A phenylalanine sits in a loop just beyond a helix, flanked by an arginine and a lysine. This aromatic ring amid positive charge is the landmark of our site on the target, tubulin polymerization-promoting protein family member 3. The binder is a nanobody.

Target sequence: MAENADMEQLLTAFRKFAVHGDTKATGKDLTGKNWAKLCKDCKIIDGKNITGTDVDIVFSKVKQKTSRVINYEEFQKALEELAPKRFKGQSKEESRYSQH

Starting binder: DVQLVESGGGLVQAGGSLRLSCAASGFTFDNALNYWGRQAPGKGREWVSGISEIIGFKAYAKSVKGRFTISRDNAKNTLYLQMNNLKPEDTALYYCARSSEDDPSEFYWGQGTQVTVSS

Structure prediction before any mutation:
């Protein structure tokens, strides 16, 4: 029930970025450029643990060999690939504000 | 001030369930990455589960996938961790963390809530 709302939110975000800057786009596929923009806007790229190069590499890893775009399933796999690195690189010593 | 306060920890027998809560204050729920981490005695910190508020993406560490569920209630500004089928190796201090609005590489985190799973 609450899980369905989160899944709809993720699909909506995918479609929003899939059509960004492209009047011919159908919202079914995400280019590498728009994937990188999503990662930047959603703060997955943080300049320390995940860089623009990291997300470009993951895009290449999950896309089909001859494709220049990823579909929704590949997009989900790309996020799953990045998650451990994005969160694992955060330690309690790097937090500034919760220990006053 | 940004504050994160965890609750819901305690002593539970193996196979049991607990629901942890993390109440946040001093910020709004947008553009945030949130996660649960844990630290067992004599071990380093490990992330358990994360969620992107912006896109609704959820992720889990391999060791807890299928047993733990992260969720949130935006109206209450509260993050949850439902923990089922608990094992003694899940014993740890559990803490929540939320990304800083100023620098996404920095997180605020709470003091934690103790979870102890007896055999």

Every structure and binding change here is a computational prediction, not an observation. Numbering is sequential along each chain, with no antibody scheme.

At the start, the binder's CDR1 loop lies against that landmark, target Phe87, and its neighbours. CDR2 meets the helices around target Leu10, Cys42 and Leu79, while CDR3 reaches from target Lys43 to Tyr97. Each trial edits the binder, beginning from the running best.

## Trial 1: Branched side chains

Which direction does binding move with Leu33 to Ile, Phe107 to Val and Tyr108 to Val?

Prediction: Sharply downward. The original residues rest against target Arg86, Gln90 and Tyr97, respectively. The variant cannot be placed reliably, so its contacts are unknown, but two valines may be too small to replace two rings.

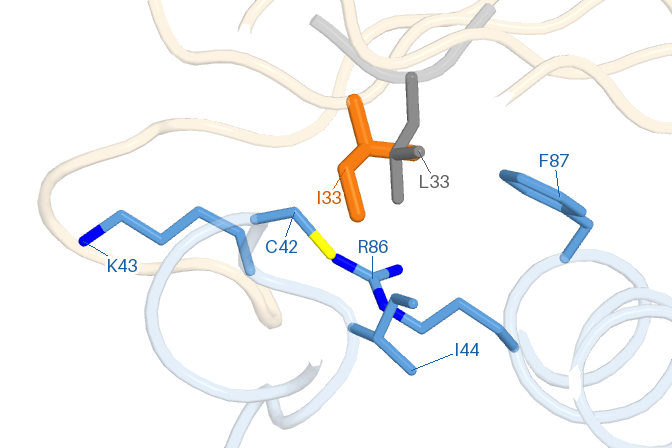
Leu33 to Ile near target Arg86 and Phe87, with the old side chain gray, the new one orange and target residues blue. Throughout, dashed lines are the polar contacts of just the one model drawn; the text counts only contacts that most of the models share.

## Trial 2: Polar rings

Does pairing Ile55 to Tyr with Phe107 to His improve binding, or is it a liability?

Prediction: It's a serious liability. Ile55 nestles among target Leu10, Ala13, Cys42 and Leu79. No dependable pose emerges for the variant. Tyrosine may be too bulky for this nonpolar pocket, though His107 could also contribute.

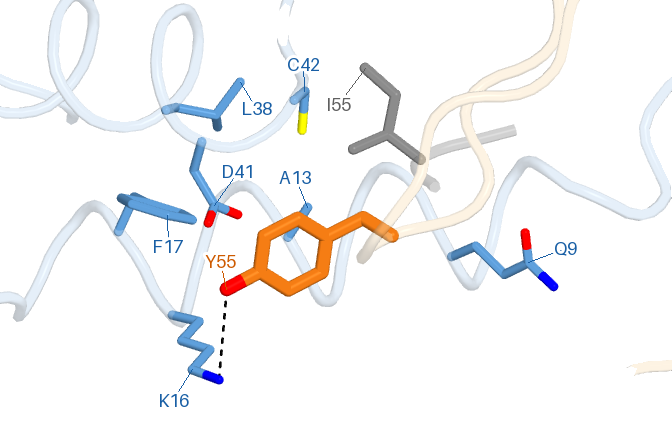
Ile55 to Tyr beside target Ala13, Leu38 and Cys42.

## Trial 3: Positions 55 and 105

Would a variant with Ile55 to Val and Ser105 to Ile bind less well than the running best?

Prediction: Yes, far less well. Its placement is uncertain. Valine may underfill the pocket, while isoleucine puts hydrocarbon where Ser105 meets the charged target residues Asp46 and Lys48.

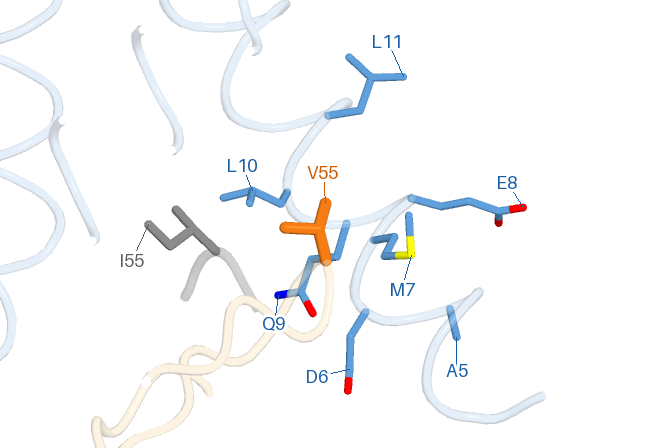
Ile55 to Val, overlaid on the earlier pose, near target Gln9 and Leu10.

## Trial 4: An isomer and two rings

In what direction, if any, would Ile55 to Leu, Ser105 to His and Phe107 to Pro move binding?

Prediction: Steeply downward. Again there is no trustworthy pose. Leucine changes the shape offered to the pocket, and proline may distort the backbone through which Phe107 hydrogen-bonds to target Ser95.

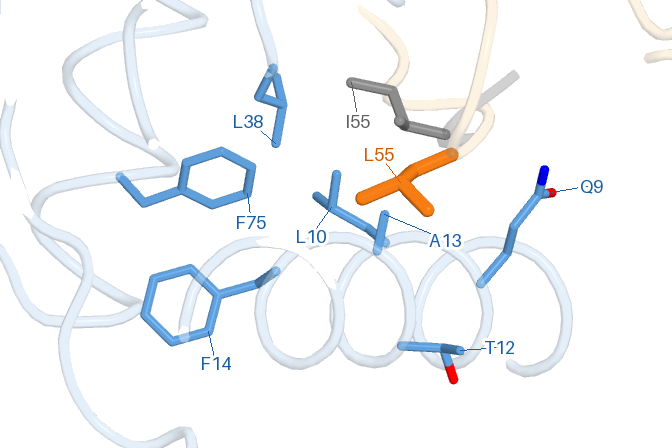
Ile55 to Leu, overlaid on the earlier pose, near target Leu10, Ala13 and Leu38.

## Trial 5: Glycine and glutamine

Could you say whether Phe57 to Gly with Pro104 to Gln is favourable for binding?

Prediction: No, highly unfavourable. Phe57 lies against target Leu10, Leu79 and Glu80. Pro104 touches target Lys43 and Asp46, and its backbone hydrogen-bonds to target Arg86. The variant finds no convincing fit, perhaps because it loses nonpolar surface and loosens both loops.

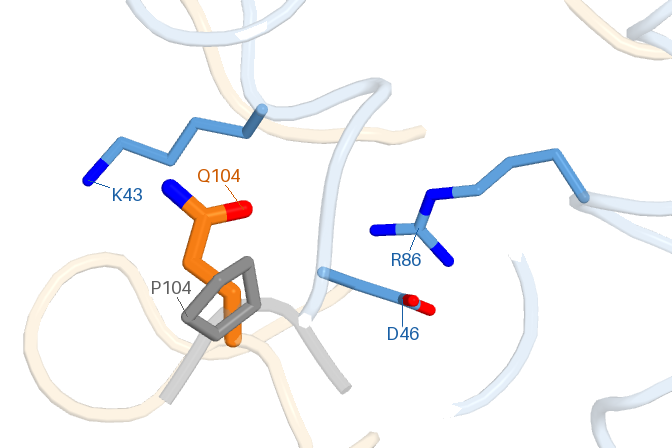
Pro104 to Gln, overlaid on the earlier pose, with target Lys43, Asp46 and Arg86.

## Trial 6: Redistributing bulk

Which direction does binding move with Tyr35 to Ala and Phe107 to Trp?

Prediction: Upward. Ala35 keeps tyrosine's contact with target Phe87 but gives up target Gln90. Trp107 reaches both, where phenylalanine packs against only the glutamine. Binder Leu33 and Ala59 also meet target Phe87, so fuller burial of that ring may explain the gain. Both edits carry forward.

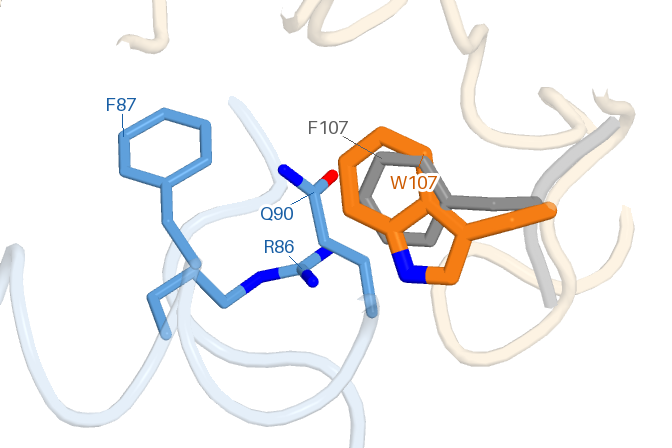
Phe107 to Trp with target Arg86, Phe87 and Gln90.

## Trial 7: Positions 33 and 52

Do Leu33 to Trp and Ser52 to Trp improve binding, or are they a liability?

Prediction: They're a liability. Trp33 retains target Arg86 and Phe87 but loses target Lys43, and Trp52, like serine, only grazes the surface. The binder shifts, suggesting that the two large rings fit awkwardly.

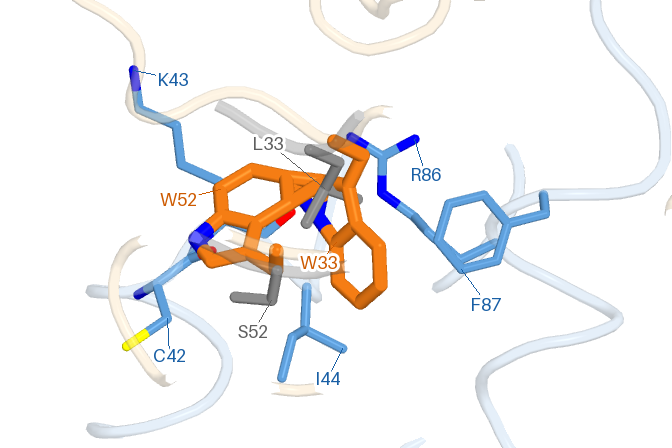
Leu33 to Trp and Ser52 to Trp around target Lys43, Arg86 and Phe87.

## Trial 8: Replacing two serines

Would a variant with Ser52 to Leu and Ser99 to Asp bind less well than the running best?

Prediction: No, it would bind better. Both serines hardly reach the target. Leu52 now settles against target Ile44 and Phe87, and Asp99 forms a salt bridge with target Lys43. Either match, nonpolar with nonpolar or acid with base, could supply the gain. Both edits join the running best.

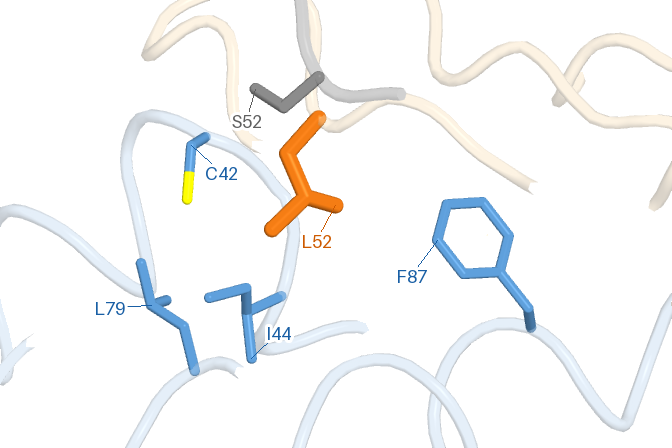
Ser52 to Leu among target Cys42, Ile44, Leu79 and Phe87.

## Trial 9: Positions 55, 107 and 108

In what direction, if any, would Ile55 to Asn, Trp107 to Thr and Tyr108 to Met move binding?

Prediction: Far downward. Position 55 leaves its pocket, 107 loses target Phe87, and 108 loses target Arg96. All three replacements merely brush the target in a shifted pose. The polar Asn55 and Thr107 are probably poor substitutes for hydrophobic packing.

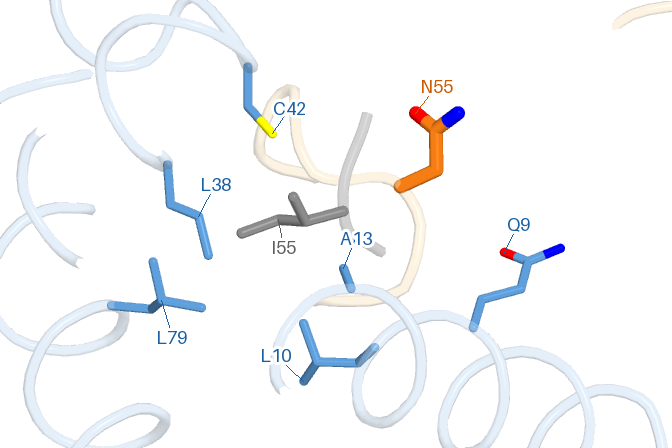
Ile55 to Asn near target Gln9, Leu10, Ala13 and Cys42.

## Trial 10: Longer side chains

Is Ala35 to Tyr with Asp99 to Glu a favourable change for binding?

Prediction: No, unfavourable. Tyr35 turns alanine's glancing contacts with target Phe87 and Gln90 into packing and adds a hydrogen bond. However, the salt bridge from position 99 switches from target Lys43 to Arg86, and binder Pro104 loses its hydrogen bond to that arginine. This rearrangement may outweigh what tyrosine adds.

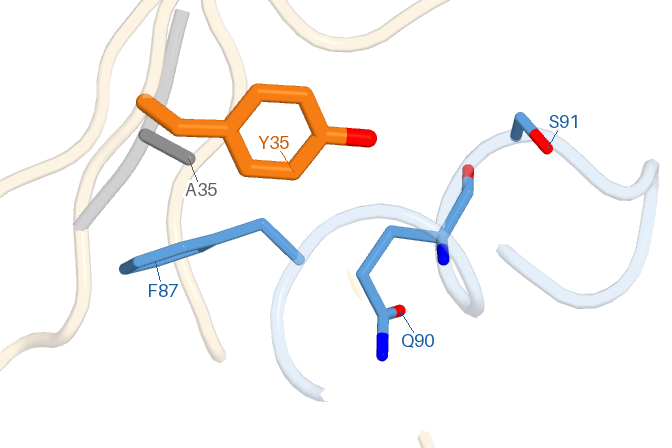
Ala35 to Tyr with target Phe87, Gln90 and Ser91.

## Trial 11: Positions 34 and 51

Which direction does binding move with Asn34 to Met and Ile51 to Trp?

Prediction: Downward. Both original residues only skim target Phe87, as does Met34. Trp51 reaches target Asp6, but binder Leu33 loses target Lys43 and binder Phe57 loses target Ala83. The added bulk may disturb neighbouring contacts.

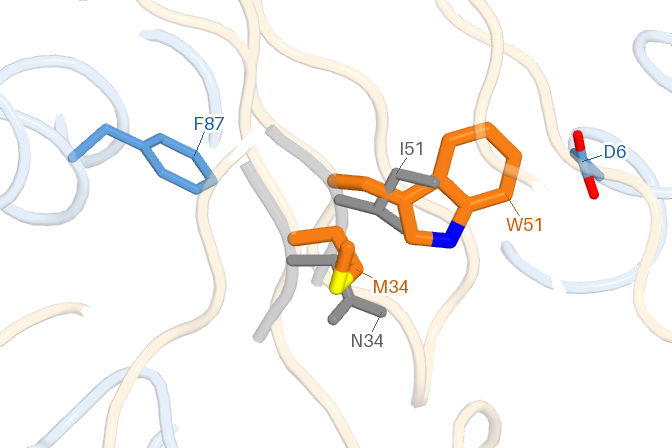
Ile51 to Trp and Asn34 to Met with target Asp6 and Phe87.

## Trial 12: Exchanging rings in CDR3

Do Pro104 to His and Trp107 to Tyr improve binding, or are they a liability?

Prediction: They're a major liability. His104 makes no lasting contact, whereas proline engages target Asp46 and Arg86. Tyr107 touches target Gly89 instead of target Phe87 and Gln90, and binder Asp99 turns from target Lys43 to Arg86. Proline's rigidity may help organise this loop.

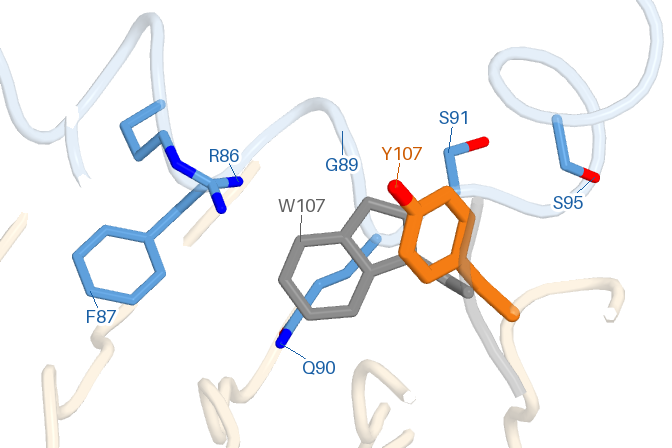
Trp107 to Tyr near target Phe87, Gly89 and Gln90.

## Trial 13: Positions 59 and 104

Would a variant with Ala59 to Trp and Pro104 to Thr bind less well than the running best?

Prediction: Yes, much less well. Trp59 covers target Ala83 and Phe87, where alanine makes little contact, but Thr104 gives up target Asp46 and Arg86. The binder moves, and its Asp99 again swaps partners. The resemblance to trial 12 points toward the lost proline, without isolating it.

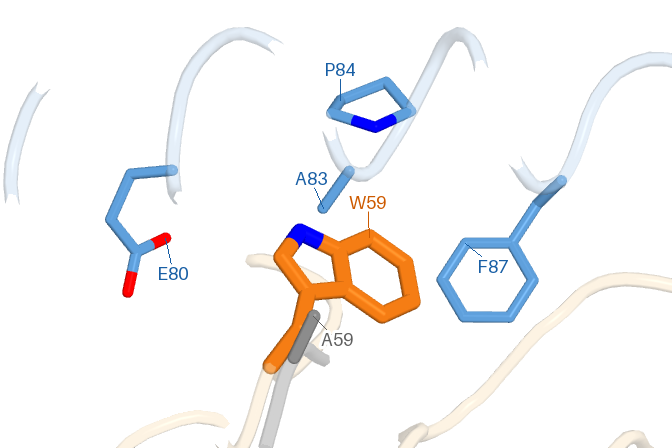
Ala59 to Trp beside target Ala83, Pro84 and Phe87.

## Trial 14: Revisiting starting residues

In what direction, if any, would Ala35 to Tyr, Leu52 to Ser and Trp107 to Phe move binding?

Prediction: Strongly downward. Leu52 and Trp107 both press on target Phe87, and this variant has no reliable pose. It differs from the starting binder only by Asp99, which suggests that this acid needs supporting contacts to be useful.

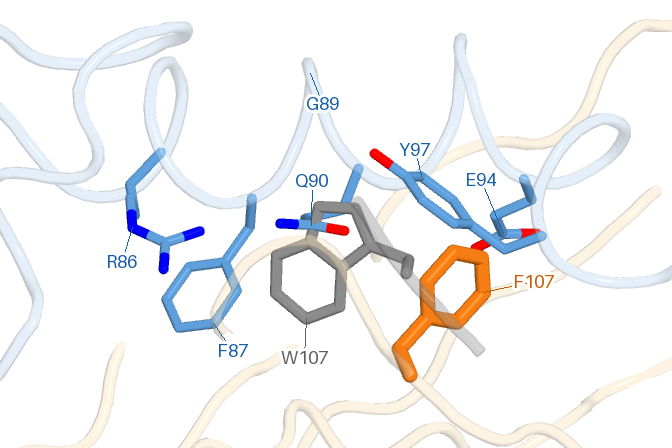
Trp107 to Phe near target Arg86, Phe87 and Gln90.

## Trial 15: Positions 33, 35 and 106

Could you say whether Leu33 to Ile, Ala35 to Tyr and Glu106 to Leu together favour binding?

Prediction: Yes, they are favourable. Glu106 has no stable partner, but Leu106 lies against target Gln90, Lys92 and Ser95; even polar side chains offer carbon surface to a leucine. Ile33 keeps target Lys43 and Phe87 while releasing target Arg86, and Tyr35 joins it on the ring.

The pose shifts, binder Asp102 forms a salt bridge with target Lys92, and binder Trp107 hydrogen-bonds to the backbone of target Lys88. Leu106 is a plausible driver, but no variant tests it alone. All three edits carry forward.

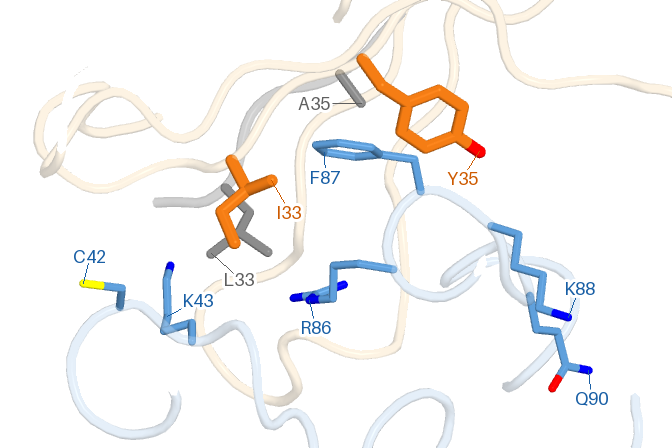
Leu33 to Ile and Ala35 to Tyr around target Lys43, Arg86 and Phe87.

## Trial 16: Shorter side chains

Which direction does binding move with Ile54 to Ala, Lys58 to Leu and Glu101 to Asp?

Prediction: Nowhere; it stays roughly flat. Ala54 keeps target Cys42 but loses a backbone hydrogen bond to target Gln9, and position 101 remains unengaged. Leu58 cannot keep lysine's salt bridge with target Asp6, but binder Arg72 supplies one, perhaps compensating. The running best is unchanged.

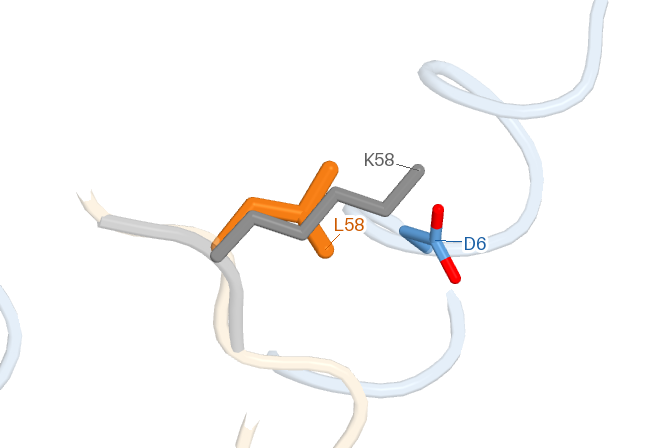
Lys58 to Leu beside target Asp6.

## Trial 17: Positions 52 and 107

Do Leu52 to Ile and Trp107 to Phe improve binding, or are they a liability?

Prediction: Neither; they're about neutral. Ile52 keeps leucine's partners and adds target Cys42. Phe107 loses target Phe87 and the hydrogen bond to target Lys88, yet preserves backbone pairing with target Gln90 and Lys92. That pairing, plus new packing elsewhere, may cushion the loss. Neither edit is kept.

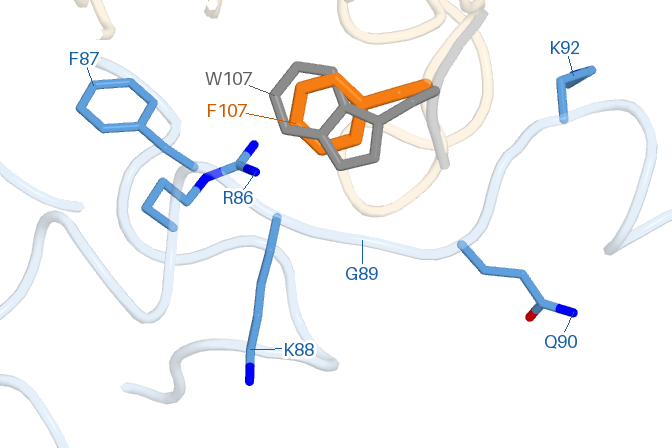
Trp107 to Phe along target Phe87, Lys88, Gln90 and Lys92.

## Trial 18: Charged residues in CDR2

Would a variant with Glu53 to Asp and Lys58 to Leu bind less well than the running best?

Prediction: Yes, less well. Asp53 keeps the backbone hydrogen bond to target Gln9. Leu58 again drops the salt bridge with target Asp6, this time with no replacement, and binder Arg98 comes close to the similarly positive target Lys43. A poorer charge match is a possible cause.

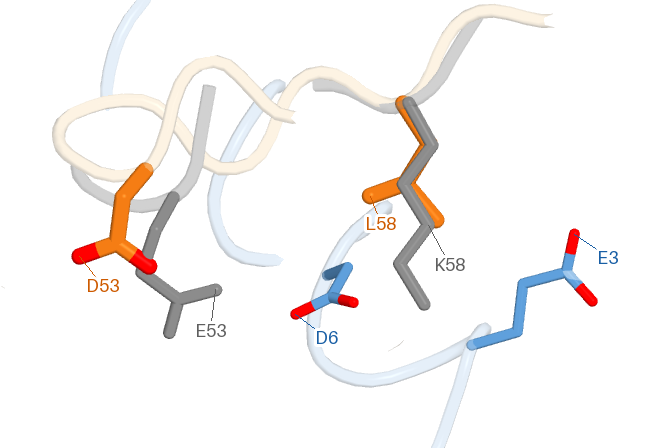
Lys58 to Leu and Glu53 to Asp with target Glu3 and Asp6.

## Trial 19: Positions 55 and 106

In what direction, if any, would Ile55 to Trp and Leu106 to Trp move binding?

Prediction: Sharply downward. Ile55 fits among target Leu10, Ala13 and Cys42, and Leu106 against target Gln90, Lys92 and Ser95. Tryptophan may overcrowd either spot, though the variant's pose is too uncertain to tell.

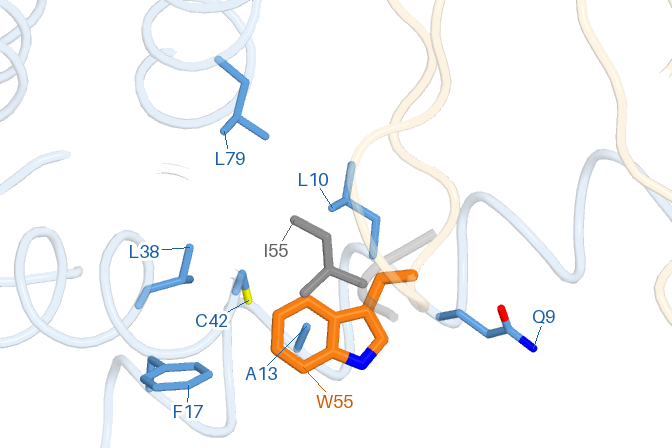
Ile55 to Trp among target Leu10, Ala13, Cys42 and Leu79.

## What this target wants

The overall best is the design from trial 15, predicted to bind far better than the start, with a confidently modelled interface. It carries Leu33 to Ile, Ser52 to Leu, Ser99 to Asp, Glu106 to Leu and Phe107 to Trp, with Tyr35 restored.

Final binder: DVQLVESGGGLVQAGGSLRLSCAASGFTFDNAINYWGRQAPGKGREWVSGILEIIGFKAYAKSVKGRFTISRDNAKNTLYLQMNNLKPEDTALYYCARDSEDDPSLWYWGQGTQVTVSS

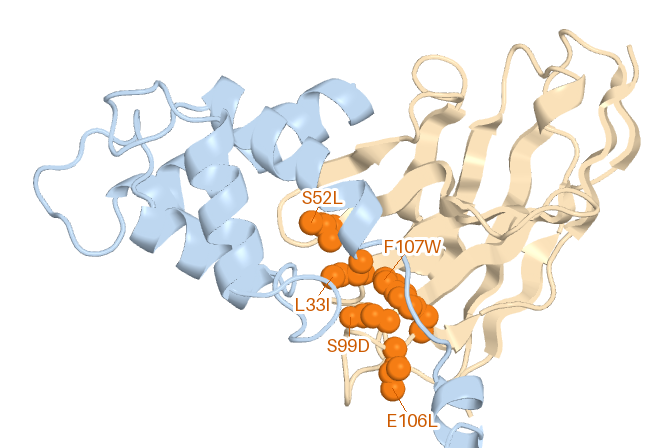
The whole final complex, with the target pale blue, the binder pale orange and side chains that differ from the start as orange spheres.

Because every trial combines edits, individual roles remain inferences. The predictions favour surrounding target Phe87 with nonpolar and aromatic side chains, here binder Ile33, Tyr35, Trp47, Leu52 and Trp107. Position 52 suits a medium aliphatic residue and 107 a hydrophobic ring, with Ile52 and Phe107 together serving about as well in the final setting. Binder Leu106 extends the packing toward target Ser95.

Around this core, the predictions favour complementary charges: binder Asp99 with target Lys43, binder Asp102 with target Lys92, and a positive partner for target Asp6. They also favour keeping binder Ile55 and Phe57 against the helices, a rigid Pro104, and probably a small, polar Ser105.

Above all, they argue against replacing binder Ile55 or Pro104, since every variant that does so is predicted to bind far worse, even with valine or leucine at 55. Lengthening Asp99 also looks risky. So does adding bulk just to gain contacts: tryptophan appears in a predicted improvement at 107, but only in losing variants at 33, 51, 52, 55, 59 and 106.